The target is the bifunctional 3-hydroxydecanoyl-ACP dehydratase/trans-2-decenoyl-ACP isomerase from Gammaproteobacteria.

Target sequence: MKTLDVIEDMPVQALLDHFSAQGIEIKLPVDELGIIQHIRHLDVNGGKNGKGEVVTEMAIDENAWFFRCHFPGDPIMPGCLGIEGMWQSIGAILAAKGHHGKLRALGIGEVKFFGEVRPNAKTVSFKISIDRSLKNKQMVIAVASGSVEVDGEEIYRAEKLKVGVLFD

Starting minibinder sequence: MTKEEKEEVIDEILSYVKDAFSEEELKKIKKALKEELDDESIELLLELVQDYKDDEDAMEFIEKMLYGYLNN

Modelled complex:
Amino acid sequence: MKTLDVIEDMPVQALLDHFSAQGIEIKLPVDELGIIQHIRHLDVNGGKNGKGEVVTEMAIDENAWFFRCHFPGDPIMPGCLGIEGMWQSIGAILAAKGHHGKLRALGIGEVKFFGEVRPNAKTVSFKISIDRSLKNKQMVIAVASGSVEVDGEEIYRAEKLKVGVLFD
Amino acid sequence: MTKEEKEEVIDEILSYVKDAFSEEELKKIKKALKEELDDESIELLLELVQDYKDDEDAMEFIEKMLYGYLNN
Repeated sequence: MKTLDVIEDMPVQALLDHFSAQGIEIKLPVDELGIIQHIRHLDVNGGKNGKGEVVTEMAIDENAWFFRCHFPGDPIMPGCLGIEGMWQSIGAILAAKGHHGKLRALGIGEVKFFGEVRPNAKTVSFKISIDRSLKNKQMVIAVASGSVEVDGEEIYRAEKLKVGVLFD
Repeated sequence: MTKEEKEEVIDEILSYVKDAFSEEELKKIKKALKEELDDESIELLLELVQDYKDDEDAMEFIEKMLYGYLNN
């Protein structure tokens, strides 16, 4: 059992546990850098190109570590954590597609920031569509389009997000 | 792509990394790219090398990926 083709409403930890029960360790960031918490929708054949789509979420905690330091007196989530959430979401769909191993963020072509996440927000969602991929015996590289929403309003848009998986 | 066009694209890809591999290694990589990758994957690889061509560290990552075709 190496893939999960469709997911509706699953905690990210449940995805990890599913593969761990099969002896497969999916290596997503944890603790403070575990940005994605919940998978609202994932379909390995979905998206505009039929190569995969995923929607993940993070609940906002007004006491999150980044609000204290970024910035004192003007708390907002750093935009780079939105990019990290998009990269982690690509990692999740690559794992669901059966690509298992070490995750590497490889780049981003363009990102536009036109909104912010403040402490009174409730949820941030990360939406990914896989555009292209390339693989050999040792790795896969995926290129994706993405967006970030806070409480249903789009705040970031990204093109050519690149993530690799180095197979175990 | 035609077979001829695919081979031309592969030759262009390898021109960006020719100093990283021996002639024998390039022959093996070329054979593997022709046999293992579909047209979409070849086009993505060309895009990656063109995007990274002026960044030595980024090109090292591409070279590592290509080196994977030399290991069985």

All structures and binding effects described here are computed; none has been measured.

## Trial 1: E40Q

The binder's Glu40, in helix 3, forms a salt bridge with the target's Lys51. Carrying E40Q, the modelled complex appears about as stable as the starting design, which remains the parent, the best design so far. Gln40 only grazes the target's Lys51 and Arg132, suggesting that the charge pair contributes little.

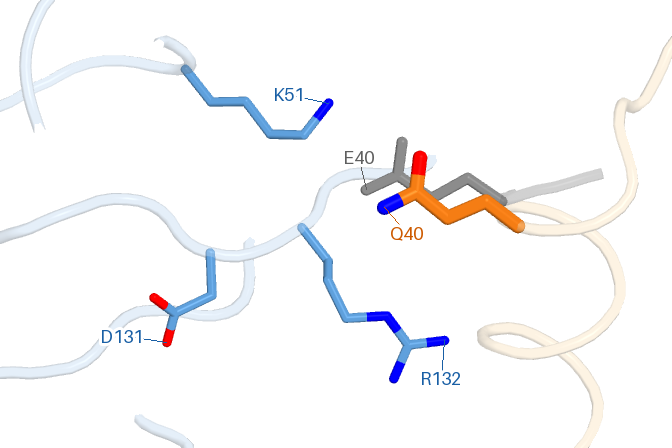
E40Q beside the target's Lys51, Asp131 and Arg132, with the old side chain gray, the new one orange and target residues blue. These views use one predicted model apiece and draw its polar contacts as dashes; a bond that most other predictions lack is treated as absent in the text.

## Trial 2: G68L/N71H

In the binder's helix 4, Gly68 brushes the target's Gln138, while Asn71 has no lasting contact. Per the model, G68L/N71H probably impairs recognition of the target, and the parent stays. The variant cannot be placed reliably. Leucine may crowd a spot that glycine leaves open, but the edits are not tested separately.

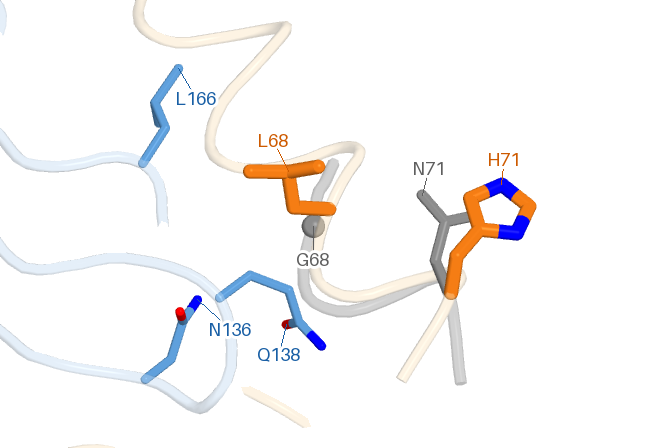
G68L/N71H with the target's Asn136, Gln138 and Leu166.

## Trial 3: D51E/N72Q

The binder's Asp51, in helix 3, just reaches the target's Lys162, and its terminal Asn72 grazes the target's Lys137. If edited by D51E/N72Q, the binder is predicted to bind more strongly, and this variant becomes the parent.

Glu51 forms a salt bridge with Lys162, Gln72 makes no steady contact, and the binder's Leu44 slips off the target's Leu134. Glutamate's extra methylene plausibly brings the carboxylate within range of the lysine, although the gain belongs to the pair.

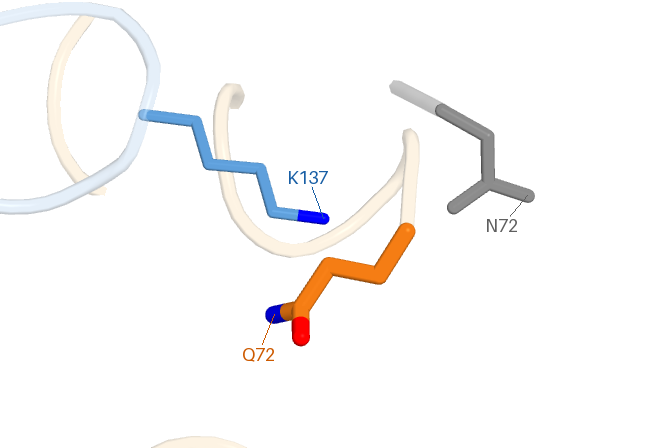
N72Q near the target's Lys137.

## Trial 4: F61Q/M65L

In helix 4, the binder's Phe61 lies against the target's Leu106, Met139, Ile141 and Leu166. Its Met65 contacts the target's Leu134, Lys135, Asn136 and Met139, with a backbone hydrogen bond to Asn136. Swapping in F61Q/M65L is expected to leave a weaker binder, so neither edit is kept.

No dependable binding position emerges. Glutamine puts a polar amide on a greasy surface, and leucine lacks methionine's reach and flexibility; either could be responsible.

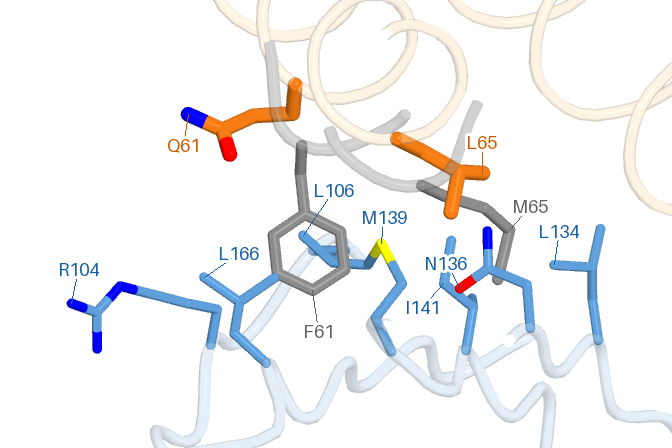
F61Q/M65L among the target's Arg104, Leu106, Leu134, Asn136, Met139, Ile141 and Leu166.

## Trial 5: E40D

In this parent, the binder's Glu40 only skims the target's Lys51, Asp131 and Arg132. With E40D, the computed complex appears about as stable as the parent, which is retained. Asp40 forms a salt bridge with Arg132 to no evident benefit, perhaps because water competes for such charges.

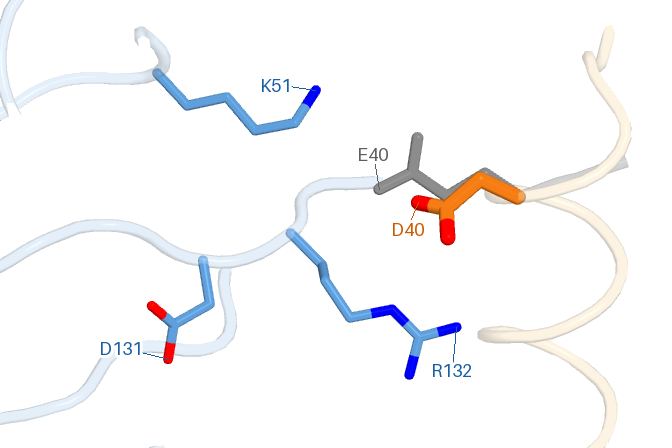
E40D with the target's Lys51, Asp131 and Arg132.

## Trial 6: A58V

The binder's Ala58, in helix 4, has no steady contact with the target. Per the model, A58V probably enhances recognition, and it is carried forward. Val58 lightly touches the target's Leu106. Its added methyl groups may extend the hydrophobic interface or firm up the binder's own packing.

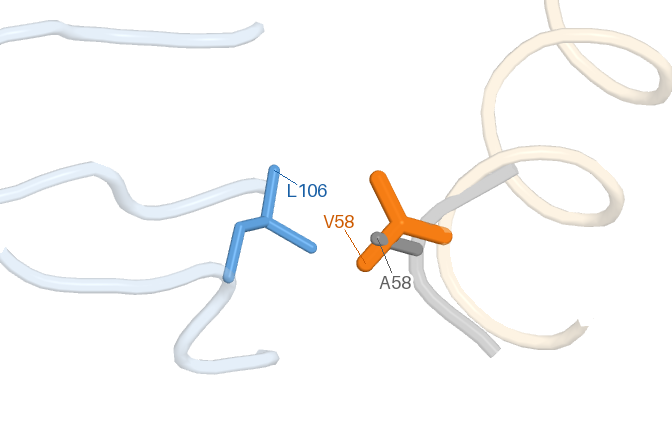
A58V next to the target's Leu106.

## Trial 7: S41E/F61I

The binder's Ser41, in helix 3, brushes the target's Ser133 and Leu134, while its Phe61 now covers the target's Arg104, Leu106, Met139, Ile141 and Gly164. Edited by S41E/F61I, the binder is predicted to bind more strongly, giving a new parent.

Glu41 rests against Leu134, presumably through its methylenes, and Ile61 packs only against Met139. The binder's Met65 gains Ile141 but loses packing against Asn136; its Leu48 leaves the target's Lys162, and a salt bridge between Glu40 and the target's Lys51 is lost. The smaller isoleucine may let Met65 settle differently, but neither edit is isolated.

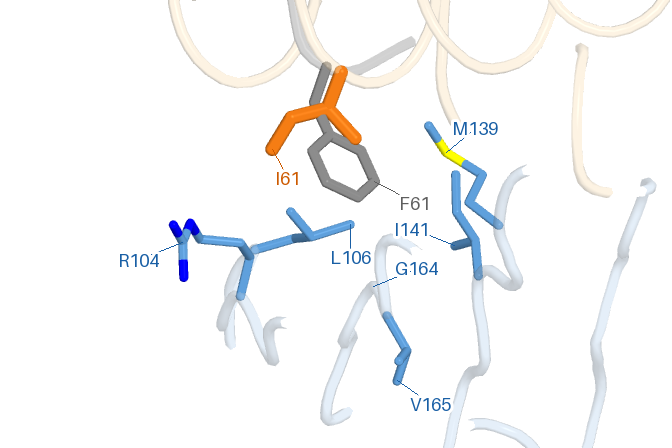
F61I with the target's Arg104, Leu106, Met139, Ile141, Gly164 and Val165.

## Trial 8: L44F/K64F

The binder's Leu44, in helix 3, sits against the target's Arg132, Ser133 and Val143, and its Lys64, in helix 4, against the target's Met139. Swapping in L44F/K64F is predicted to leave a far weaker binder, and the parent stands.

Phe44 adds the target's Leu134 to the old contacts, and Phe64 reaches its Gln138, Met139 and Leu166. These broader contacts do not explain the loss, though rigid rings may fit poorly where smaller or more flexible chains sat.

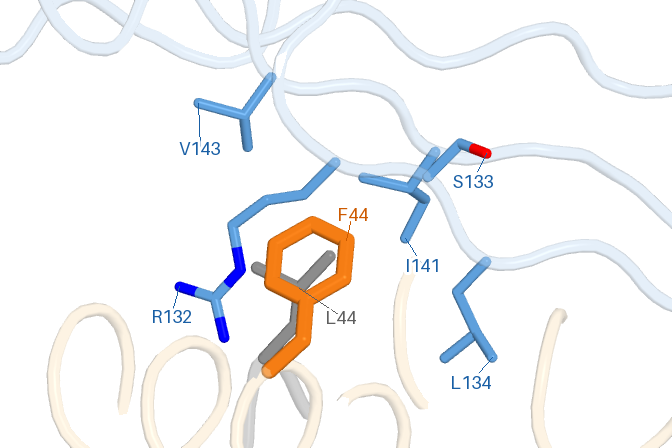
L44F against the target's Arg132, Ser133, Leu134, Ile141 and Val143.

## Trial 9: S15D/E41D

The binder's Ser15, in helix 1, makes no lasting target contact, while its Glu41 leans on the target's Leu134. Carrying S15D/E41D, the modelled complex appears less stable than the parent, and the pair is dropped.

Asp15 also stays clear of the target and Asp41 still meets Leu134, so the contacts offer little explanation. Aspartate is a poor helix former, which could matter at either site.

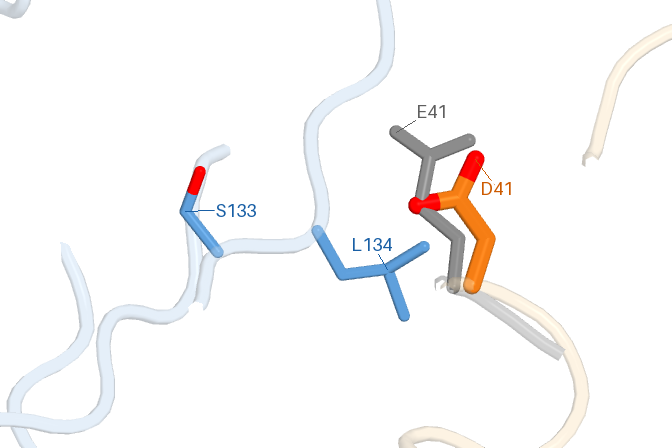
E41D beside the target's Ser133 and Leu134.

## Trial 10: M65R

The binder's Met65 nestles among the target's Leu134, Met139, Val140 and Ile141, keeping its backbone hydrogen bond to Asn136. Per the model, M65R probably impairs recognition severely, so the parent stays. No trustworthy complex is obtained. Arginine likely forces a charge into a nonpolar site that cannot compensate for stripping away its water.

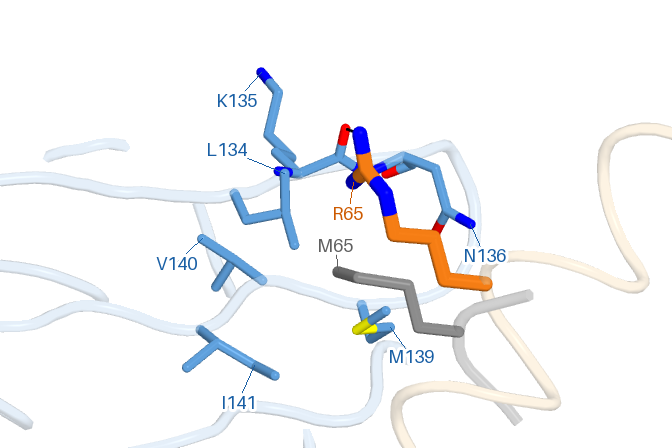
M65R with the target's Leu134, Lys135, Asn136, Met139, Val140 and Ile141.

## Trial 11: L45E

The binder's Leu45, in helix 3, lies against the target's Leu134. If edited by L45E, the binder is expected to bind far less strongly, and the edit is discarded. The variant finds no reliable position on the target. Glutamate suits nearby position 41, but position 45 is probably more enclosed and needs a well-fitting nonpolar side chain.

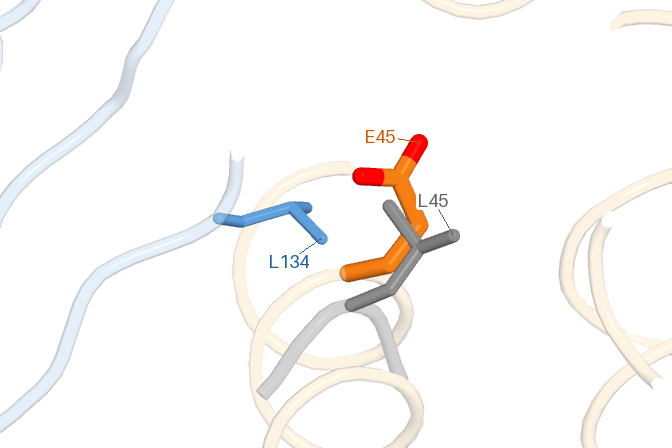
L45E near the target's Leu134.

## Trial 12: E51D/M65I

The binder's Glu51 pairs with the target's Lys162, and its Met65 occupies the site formed by the target's Leu134, Met139, Val140 and Ile141. Swapping in E51D/M65I is predicted to leave a much weaker binder, and the parent is unchanged.

Asp51 has no steady contact. Ile65 keeps Met139, Ile141 and the backbone hydrogen bond to the target's Asn136, but loses Leu134 and Val140. Both replacements seem too short, and their shares of the loss are unknown.

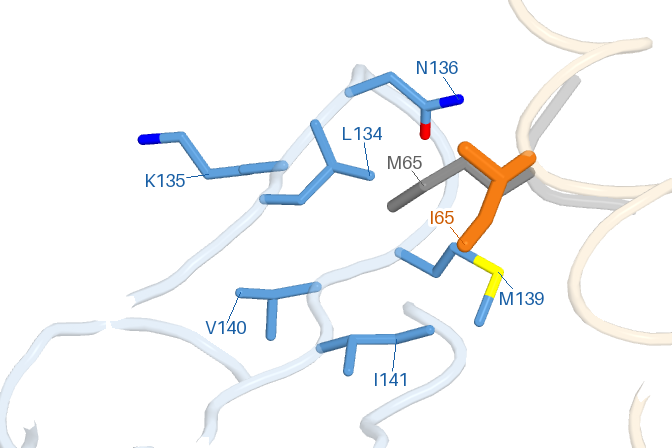
M65I with the target's Leu134, Lys135, Asn136, Met139, Val140 and Ile141.

## Trial 13: L45I/L48E

Along helix 3, the binder's Leu45 meets the target's Leu134 and its Leu48 meets the target's Ile141. With L45I/L48E, the computed complex appears far less stable than the parent, which is kept.

Ile45 still touches Leu134, while Glu48 gives up Ile141 for a salt bridge with the target's Lys162. The charge pair probably cannot repay the lost hydrophobic packing, though isoleucine's different branching may also cost something.

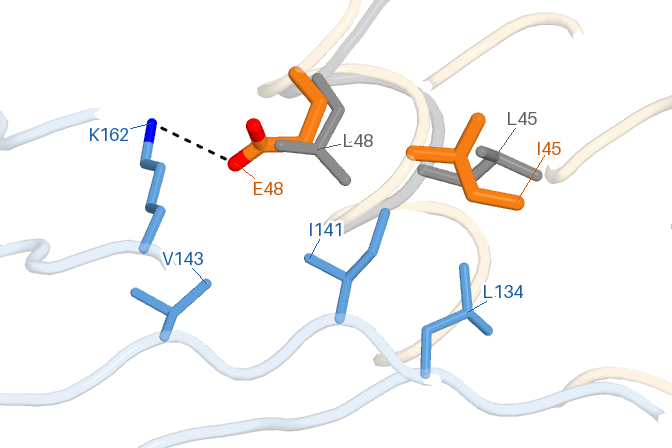
L45I/L48E with the target's Leu134, Ile141, Val143 and Lys162.

## Trial 14: Y52F/L66I

The binder's Tyr52, in helix 3, lies against the target's Leu106 and Lys162 and hydrogen-bonds to the Leu106 backbone. Its Leu66, in helix 4, has no steady target contact. Per the model, Y52F/L66I probably enhances recognition, and the variant becomes the parent.

Phe52 keeps the packing without the hydrogen bond, and Ile66 stays off the target. The binder's Glu51 now also packs along Lys162, while its Tyr69 settles against the target's Lys135 and hydrogen-bonds to that residue's backbone. The hydroxyl at 52 seems dispensable, but the gain could come from either edit.

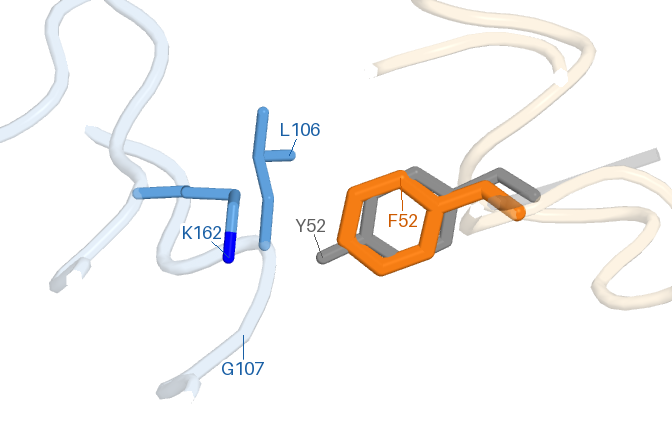
Y52F beside the target's Leu106, Gly107 and Lys162.

## Trial 15: Y69F/Q72N

The binder's Tyr69, in helix 4, rests on the target's Lys135 and Asn136 and hydrogen-bonds to the Lys135 backbone. Its Gln72 skims the target's Asn136, Lys137 and Gln138. Edited by Y69F/Q72N, the binder is predicted to bind about as strongly, so the parent remains.

Phe69 loses the hydrogen bond but adds the target's Leu134, which the binder's Leu44 relinquishes. Asn72 contacts Asn136 and hydrogen-bonds to the Lys137 backbone. These exchanges may cancel, or each may matter little.

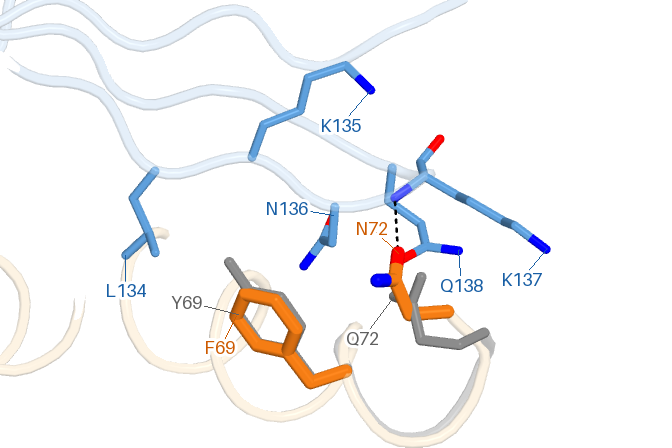
Y69F/Q72N along the target's Leu134, Lys135, Asn136, Lys137 and Gln138.

## Trial 16: E41T/Y69R

The binder's Glu41 contacts the target's Leu134, and its Tyr69 the target's Lys135 and Asn136. Swapping in E41T/Y69R is expected to leave a far weaker binder, and both edits are dropped.

The model cannot settle on a placement. Arginine replaces an aromatic ring with a positive charge near the target's Lys135 and Lys137, while threonine shortens the side chain facing Leu134; either might be costly.

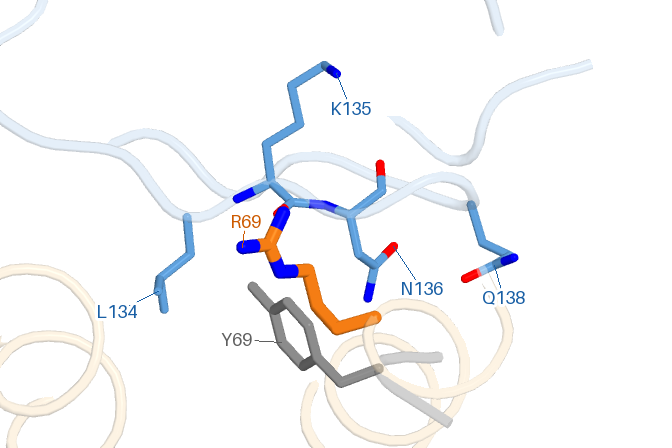
Y69R, laid onto the parent's pose, with the target's Leu134, Lys135, Asn136 and Gln138.

## Trial 17: L45Y/K64Y

The binder's Leu45 and Lys64 touch the target's Leu134 and Met139, respectively. Carrying L45Y/K64Y, the modelled complex appears far less stable than the parent, which stands.

The variant has no well-defined binding mode. Tyrosine may be too bulky at 45, and an aromatic ring at 64 also accompanied the loss in trial 8, but neither edit is tested alone.

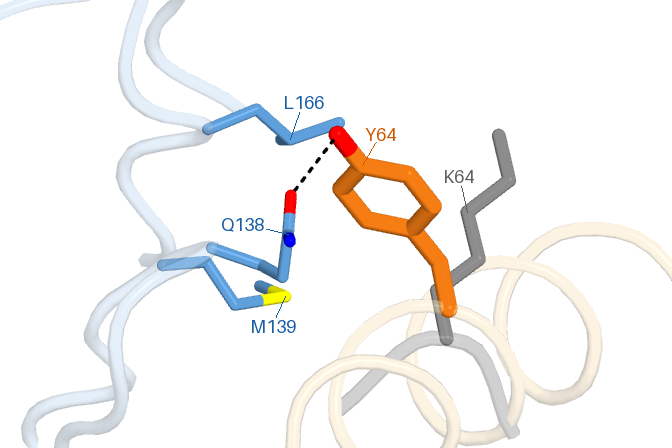
K64Y near the target's Gln138, Met139 and Leu166.

## Trial 18: E51R

The binder's Glu51 runs alongside the target's Lys162 and forms a salt bridge with it. Per the model, E51R probably impairs recognition greatly, and it is not kept.

Arg51 only brushes the target's Ile108, and the binder's Val58 loses its packing against the target's Leu106. Charge reversal likely turns attraction to Lys162 into repulsion. Together with the aspartate variants, this suggests that position 51 needs both negative charge and length.

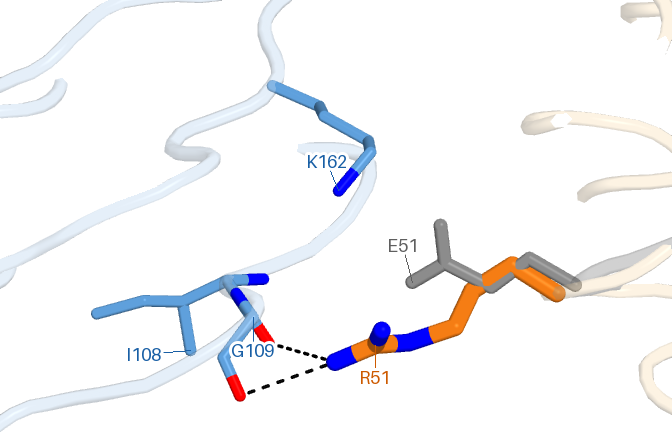
E51R with the target's Ile108, Gly109 and Lys162.

## Trial 19: L44W/G68L

The binder's Leu44 contacts the target's Arg132, Ser133, Leu134 and Val143, while its Gly68 grazes the target's Asn136 and Gln138. If edited by L44W/G68L, the binder is predicted to bind far less strongly, and the parent stays.

No credible arrangement of the complex emerges. Both edits add bulk, so crowding is plausible, in keeping with trials 2 and 8, though the cause cannot be assigned to one site.

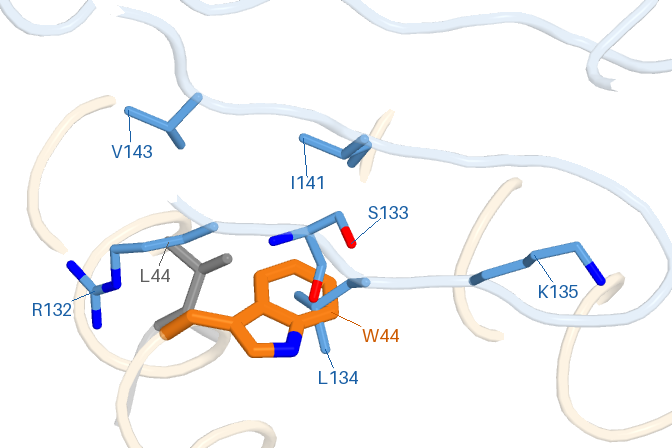
L44W, laid onto the parent's pose, with the target's Arg132, Ser133, Leu134, Lys135, Ile141 and Val143.

## What the target asks of a binder

The best design is that of trial 14, carrying S41E/D51E/Y52F/A58V/F61I/L66I/N72Q. It is predicted to bind far better than the starting design, through a confidently modelled interface.

Final sequence: MTKEEKEEVIDEILSYVKDAFSEEELKKIKKALKEELDDEEIELLLELVQEFKDDEDVMEIIEKMIYGYLNQ

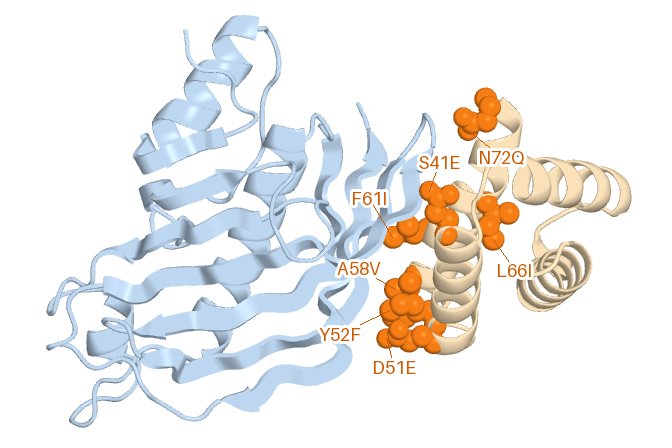
The final complex, with the target pale blue, the binder pale orange and side chains that differ from the start as orange spheres.

The predictions favor a closely fitted hydrophobic face on helices 3 and 4, laid across the target's strands. The binder's Leu37, Glu41, Leu44, Leu45 and Met65 surround the target's Leu134, and its Leu48 covers the target's Ile141. Leucine is favored at 44, 45 and 48, and long, flexible methionine at 65. The binder's Phe52 and Val58 supply nonpolar cover for the target's Leu106, while its Ile61 and Lys64 rest against the target's Arg104 and Met139, respectively.

Around this face, the predictions favor glutamate at 51 to reach the target's Lys162, and the binder's Glu47 pairs with the target's Arg132. An aromatic ring suits position 69, beside the target's Lys135 and Asn136, while position 40 tolerates glutamate, aspartate or glutamine.

The clearest things to avoid, each a large predicted loss alone, are glutamate at 45 and arginine at 51 or 65. Paired edits also caution against aromatic bulk at 44, 45 and 64, leucine at 68, a charge at 48 and shorter side chains at 41, 51 and 65. Extra contacts or salt bridges are no sure gain, since the predictions appear to reward the fit of the nonpolar core above them.